# Substitutions in a minibinder against a peptidase A2 domain

The binder covers a surface of a bacterial peptidase A2 domain-containing protein made of exposed strands, their adjoining loops and part of a helix. Charged side chains lie among hydrophobic ones there.

Target sequence: MPAYDNRYFNPPAPLATVTLRNSGGGKTVSDVPMLIDSGADVTLIPQQSVTMRGATIEPDVGYEVASFDGRKSTAQAVNLDLIFLRRAFRGRFLVSNQAWGVVGRDVLNHVAVLLDGPRLLWDEQKS

Starting minibinder, 91 residues: MREFDLIFRKTVPKDEVSLEYDEGTVFVYLRAGDKVFKFRGVYPFLDPNEDVYVASVNPPDSDNINDPQYLLMVEFDKDGNATVYIYKRKR

This is the structural model for those sequences.
């Protein structure tokens, strides 16, 4: 079972490493850090992973996001394949300014994940 | 994070794809139709009922297992086919 991360997070958090693939399949980036966050509506990928792939960011599309205090900001979007738990999620994802991304409910509602807080371990829950 | 560029892609019937593991040598053999590729790496479990398999591997003569030079990807579709991707580490 993968361990929670304590390099970026205190207290430790369930951090996945995913693979991102350009929609044409020609380039990938592996070991992309993504926080498992059921409180997030949408998935965000880290900016560095977009830059490293040379992926096309949708330059004329800004998505409005609201912070906890009601302030609004704009996030850029990218179309790509997110490979997580041996599943490919094809779609439009937002870009995070953090060193890590966030796996939100747009992805998490399609998988079963066990979070074992006392052991600081997480894994896919298979039937 | 590691960047990789595609060097091989082939779609074949799913029964023409296999990953075989030699326990004595830790070699992994990836078959895609009439093509067979040899790598050094961890034994992958290939389940055709899942969407995609991804593994980080090295050339068969590599002594460094902590810095993978290749990424293998096998993606299964609903039509009974598999697409095999091999990516090489970008320098």
């Amino acid at each position: 079972m993968p361990a929670y991360d304590n390099r970026y997070f205190n207290p430790p958090a369930p951090l996945a490493t995913v693979t991102l693939r350009n929609s044409g399949g020609g380039k990938t980036v592996s070991d992309v850090p993504m926080l498992i966050d059921s409180g997030a509506d949408v998935t965000l990928i880290p900016q560095q992973s977009v830059t490293m792939r040379g992926a096309t960011i949708e330059p004329d599309v800004g998505y409005e996001v609201a912070s906890f205090d009601g302030r609004k900001s704009t996030a850029q979007a990218v179309n790509l394949d997110l490979i997580f738990l041996r599943r490919a999620f094809r779609g439009r994802f937002l870009v995070s300014n953090q060193a890590w991304g966030v796996v939100g409910r747009d992805v998490l509602n399609h998988v079963a994940v066990l979070l074992d807080g006392p052991r600081l371990l997480w894994d896919e829950q298979k039937s | 994070m590691r960047e990789f560029d595609l060097i091989f892609r082939k779609t074949v019937p799913k029964d023409e794809v296999s990953l075989e593991y030699d326990e004595g040598t830790v070699f992994v053999y990836l078959r895609a139709g009439d093509k067979v590729f040899k790598f050094r790496g961890v034994y992958p479990f290939l389940d055709p009922n899942e969407d995609v398999y991804v593994a980080s591997v090295n050339p068969p003569d590599s002594d460094n297992i902590n810095d993978p030079q290749y990424l293998l990807m096998v993606e299964f579709d609903k039509d009974g086919n598999a697409t095999v991707y091999i990516y090489k580490r970008k320098r």

All structures and outcomes here are computed predictions, and real binding may differ. Each round alters the working design, the best so far, and its substitutions carry forward only where stated.

## 1. L71R

Binder Leu71, on a strand, rests against target Thr28. What is L71R likely to do to binding?

Prediction: Diminish it greatly. The variant has no reliable modelled position on the target. A long, charged side chain probably fits poorly in this leucine's place.

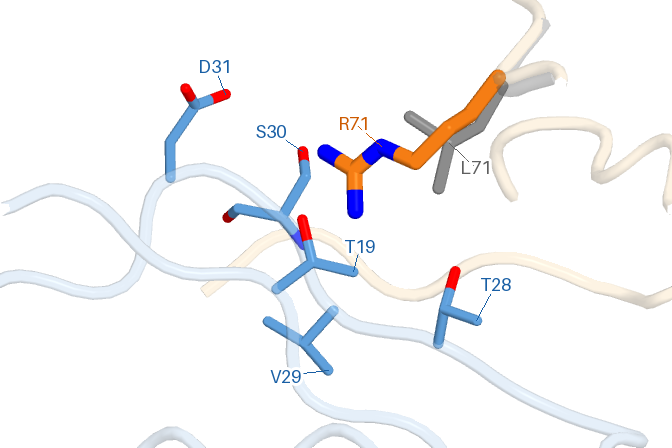
L71R laid onto the earlier pose near target Thr28 and Ser30, with the old side chain gray, the new one orange and target residues blue. Only one of the repeated predictions is pictured each time, with dashes for its possible hydrogen bonds; the text counts only contacts that most of the models share.

## 2. F4L+Y87W

Binder Phe4 pairs its backbone with target Thr28. Binder Tyr87 hydrogen-bonds to the backbone of target Gly25 and lies against Gly25, Lys27 and Thr28. Would you expect F4L+Y87W to bind more strongly or more weakly?

Prediction: Much more weakly. No dependable complex emerges. Both substitutions preserve hydrophobic character, so shape may matter, though their effects cannot be separated.

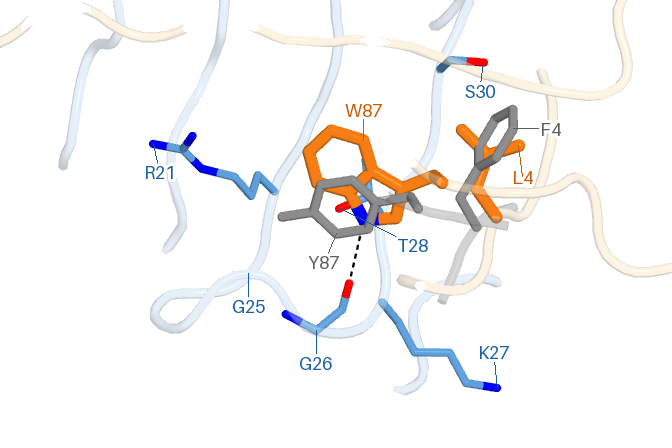
F4L+Y87W beside target Gly25, Lys27 and Thr28.

## 3. F4T+Y87Q

The same binder aromatics, lying along target Gly25 to Thr28, now become smaller polar residues. Is F4T+Y87Q expected to bind better or worse than the working design?

Prediction: Far worse. Its placement is uncertain. One or both rings may support the binder's first strand where it pairs with the target.

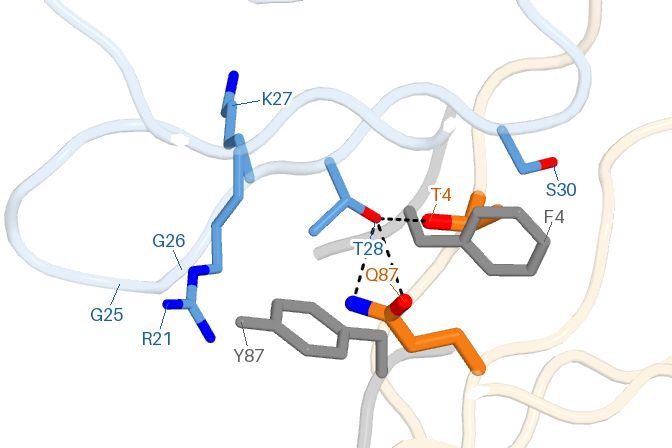
F4T+Y87Q beside target Gly25, Lys27 and Thr28.

## 4. M1E+L6F

Binder Met1 nestles among target Val29, Val32, Pro33, Gln48, Ser49 and Met52, while binder Leu6 pairs its backbone with target Gly26. Would skipping M1E+L6F mean missing a better predicted binder?

Prediction: No, binding declines sharply. The complex cannot be modelled with confidence. A charge in a largely hydrophobic pocket, a bulky ring against the target's loop, or both could be responsible.

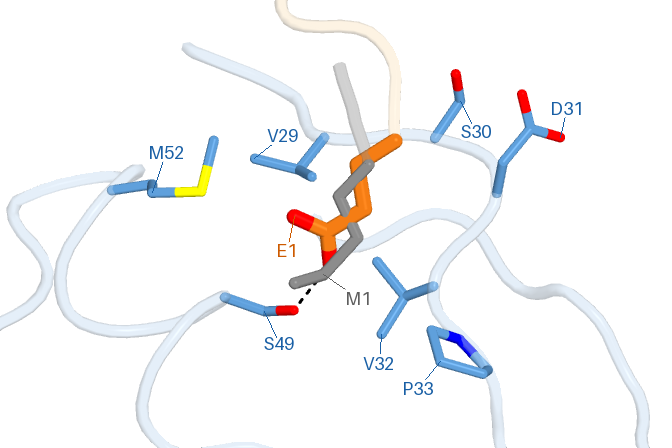
M1E among target Val29, Val32, Pro33 and Met52.

## 5. M1Q

Here binder Met1 changes alone, in its pocket between the target's strand and helix. What happens to predicted binding with M1Q?

Prediction: It stays about level. Gln1 gives up target Val32, Pro33 and Met52, keeps Val29, and hydrogen-bonds to Ser49 and the Gln48 backbone. The polar bonds seem to offset the lost packing. Met1 stays.

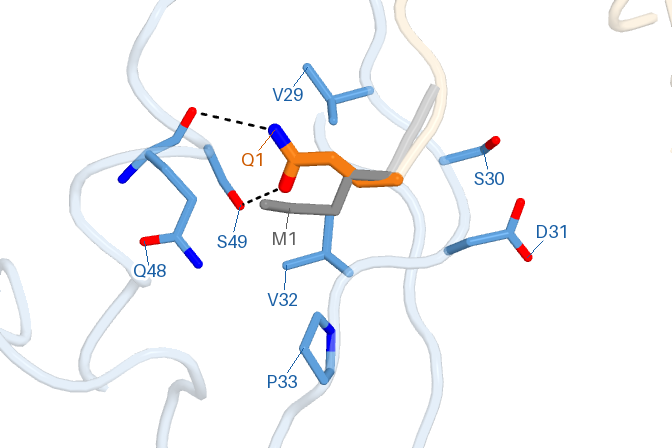
M1Q with target Val29, Gln48 and Ser49.

## 6. V52A+L71A

Binder Val52 sits against target Ile83, Arg86, Arg87 and Ala88, pairing its backbone with Arg86. Binder Leu71 touches target Thr28. What is V52A+L71A likely to do to binding?

Prediction: Weaken it severely. The variant finds no convincing placement. Two alanines probably leave hydrophobic packing unfilled, but either could account for the loss.

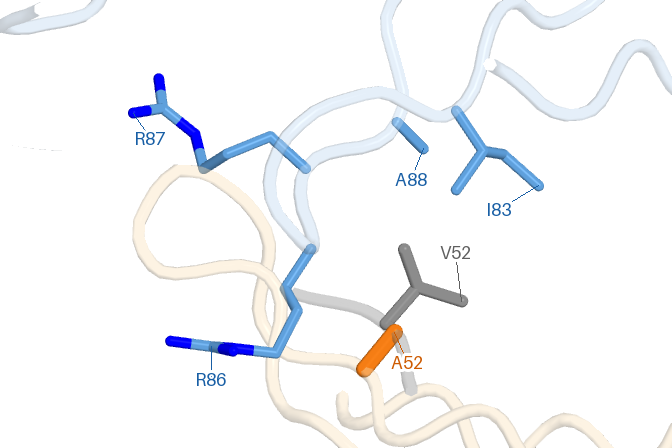
V52A laid onto the earlier pose near target Ile83 and Arg86 to Ala88.

## 7. S56Q

Binder Ser56 shares a strand with Val52 and makes no lasting contact with the target. Should S56Q give a stronger or weaker predicted binder?

Prediction: Stronger. Gln56 hydrogen-bonds to target Ser30 and Asp31, apparently spanning a gap too wide for serine, although binder Leu71 loses its contact with target Thr28. S56Q joins the working design.

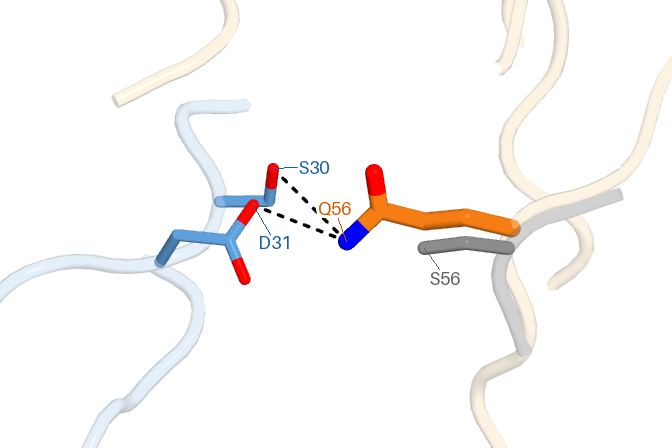
S56Q with target Ser30 and Asp31.

## 8. D51E

Binder Asp51 pairs its backbone with target Arg86 and lies against Arg87, forming a salt bridge. Is D51E expected to bind better or worse than the working design?

Prediction: Neither; it is about the same. Glu51 retains the pairing and packing but trades the bridge for a hydrogen bond to the backbone of target Ala88, plausibly an even exchange. Asp51 stays.

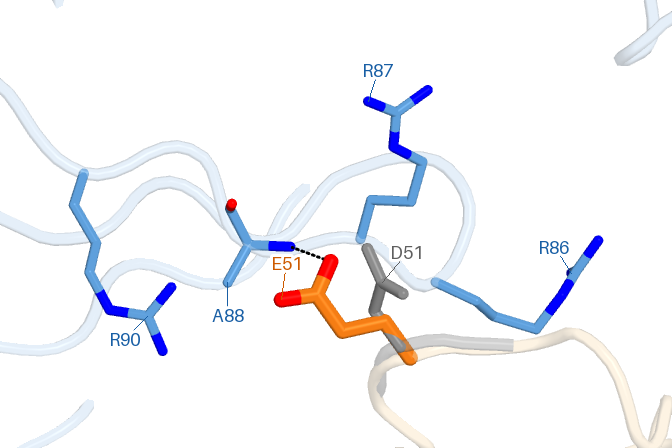
D51E with target Arg86, Arg87 and Ala88.

## 9. V52Q

Binder Val52 now touches target Ile83, Arg86 and Arg87, still pairing with the Arg86 backbone. Would dropping V52Q cost you a better predicted binder?

Prediction: No, binding falls steeply. Gln52 touches only target Ala88. Binder Asp5 and Leu6 lose their contacts, while binder Phe4 and Phe45 gain packing. A longer, polar residue seems to suit this hydrophobic spot poorly, shifting the whole binder.

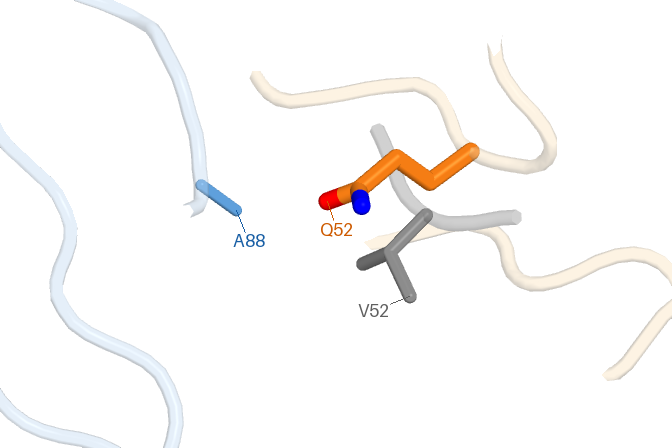
V52Q near target Ala88, with the old binder laid onto the new pose.

## 10. E3D+E75D

Binder Glu3 touches target Met52 and hydrogen-bonds to the Arg53 backbone. Binder Glu75 forms salt bridges with target Arg21 and Arg90. What happens to predicted binding with E3D+E75D?

Prediction: It drops a long way. No trustworthy arrangement emerges. Both charges are preserved, which suggests that reach matters at one or both positions.

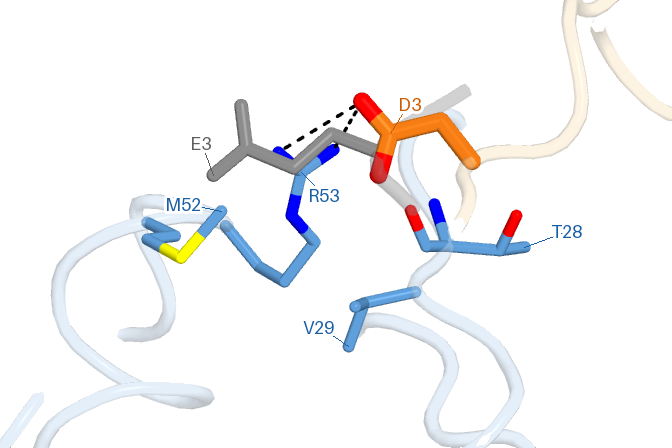
E3D near target Met52 and Arg53.

## 11. E50I+E75V

Binder Glu50, in a loop, forms salt bridges with target Arg86 and Lys126, as binder Glu75 does with target Arg21 and Arg90. What is E50I+E75V likely to do to binding?

Prediction: Reduce it greatly. Ile50 still rests on target Arg86, Val75 only grazes target Arg21, and binder Asp51 loses its backbone pairing and packing. Removing acids from this basic surface is the likely cause.

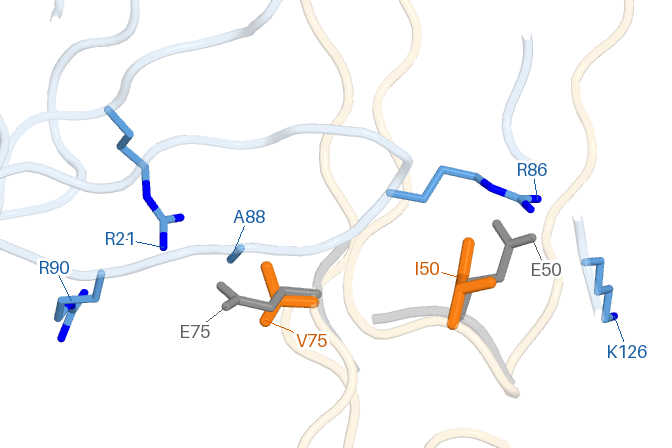
E50I+E75V with target Arg21, Arg86, Arg90 and Lys126.

## 12. R2N+D51Y

Binder Arg2 pairs its backbone with target Ser30 and forms a salt bridge with Asp31. Binder Asp51 does likewise with target Arg86 and Arg87. Would you expect R2N+D51Y to be a stronger or weaker binder?

Prediction: Weaker. Asn2 keeps only the backbone pairing, and Tyr51 only the packing against target Arg87. Binder Glu75 also loses its bridge to target Arg90. The missing charge pairs probably contribute.

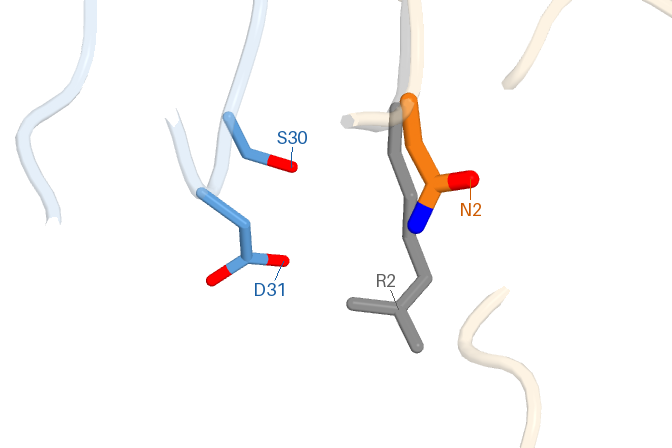
R2N with target Ser30 and Asp31.

## 13. R2E+E50V

Binder Arg2 pairs its charge with target Asp31, and binder Glu50 with target Arg86 and Lys126. Is R2E+E50V expected to bind better or worse than the working design?

Prediction: Far worse. Glu2 keeps its backbone bond and Val50 touches target Arg86, but their salt bridges vanish. Binder Gln56 and Glu75 lose target Ser30 and Arg90, respectively. Repulsion between Glu2 and target Asp31 may add to the damage.

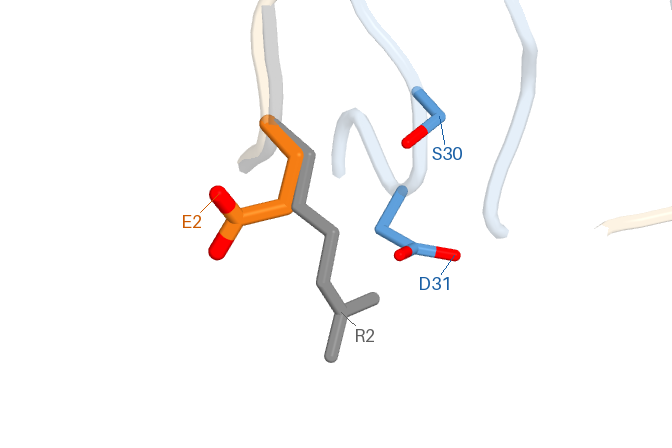
R2E with target Ser30 and Asp31.

## 14. E50Q+Q56T

Binder Glu50 bridges to target Arg86 and Lys126, while binder Gln56 bonds to target Ser30 and Asp31. Would leaving out E50Q+Q56T mean missing a better predicted binder?

Prediction: No, binding declines. Gln50 touches and hydrogen-bonds to target Arg86 but forms no salt bridges, and Thr56 makes no stable contact. Lost charge and lost reach may both count.

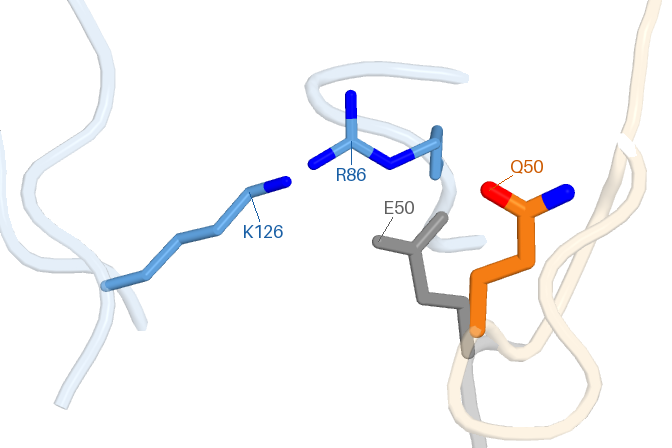
E50Q with target Arg86 and Lys126.

## 15. R2Q+Y87R

Binder Arg2 bridges to target Asp31. Binder Tyr87 bonds to target Gly25 and lies over Lys27 and Thr28. What happens to predicted binding with R2Q+Y87R?

Prediction: It goes down sharply. The placement is too uncertain to assign contacts. Gln2 cannot form a salt bridge, and binder Arg87 may be repelled by target Lys27.

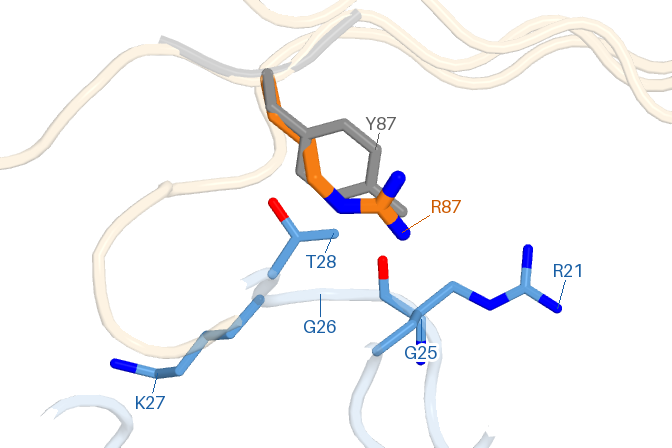
Y87R laid onto the earlier pose near target Gly25, Lys27 and Thr28.

## 16. E3N+E75N

Binder Glu3 meets target Met52 and Arg53, and binder Glu75 engages target Arg21 and Arg90. What is E3N+E75N likely to do to binding?

Prediction: Lower it greatly. The modelled complex is unreliable. Asparagine sacrifices both charge and length, and round 10 suggests that shortening this pair may be enough.

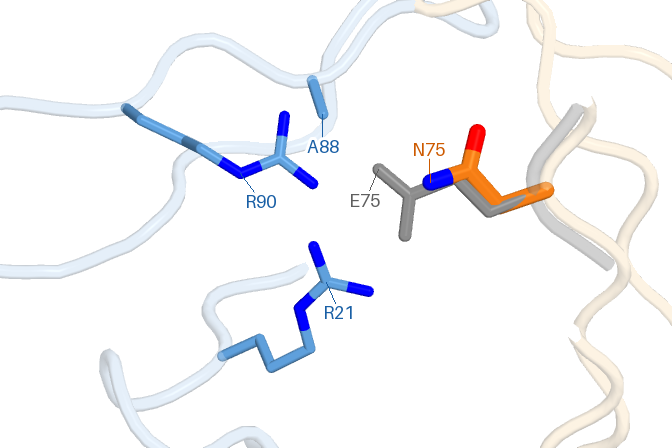
E75N laid onto the earlier pose near target Arg21 and Arg90.

## 17. F45E+K90V

Both positions lie in binder loops. Phe45 has no persistent target contact, and Lys90 sits near target Lys27. Would you expect F45E+K90V to bind more strongly or more weakly?

Prediction: More strongly. Neither new residue contacts the target steadily. Binder Asp5 switches its salt bridge from target Lys27 to Arg53, and binder Met1 loses target Met52. Relief of repulsion between the lysines may help, as may a more negative binder, but the contacts do not settle the cause. Both substitutions carry forward.

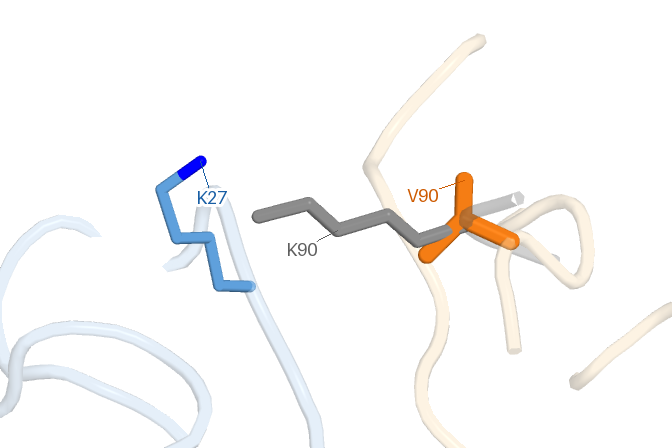
K90V near target Lys27.

## What the target wants from a binder

The best design carries F45E+S56Q+K90V and is predicted to bind far better than the start.

Final sequence: MREFDLIFRKTVPKDEVSLEYDEGTVFVYLRAGDKVFKFRGVYPELDPNEDVYVAQVNPPDSDNINDPQYLLMVEFDKDGNATVYIYKRVR

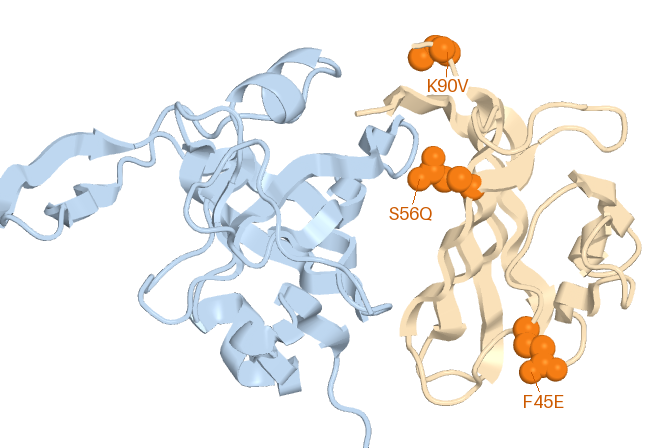
The final complex, with the target pale blue, the binder pale orange and the F45E+S56Q+K90V side chains as orange spheres.

The predictions favor two stretches of backbone pairing: binder Arg2, Phe4 and Leu6 along target Ser30, Thr28 and Gly26, and binder Asp51 and Val52 at target Arg86. Around these, they favor a compact hydrophobic residue at binder position 52, a glutamine at 56 that reaches target Asp31, and retaining binder Leu71. Binder position 1 tolerates glutamine, and 51 accepts either acid.

Other preferences rest on paired substitutions and are less certain. The predictions favor binder Glu50 and Glu75 facing the target's basic residues, binder Arg2 opposite target Asp31, and binder Glu3 against target Met52 and Arg53. They also favor keeping the binder's Phe4 and Tyr87, and combining Glu45 with an uncharged position 90. They disfavor shortening binder Glu3 and Glu75 together, stripping away several salt bridges, and placing a long polar or charged side chain at binder position 52 or 71.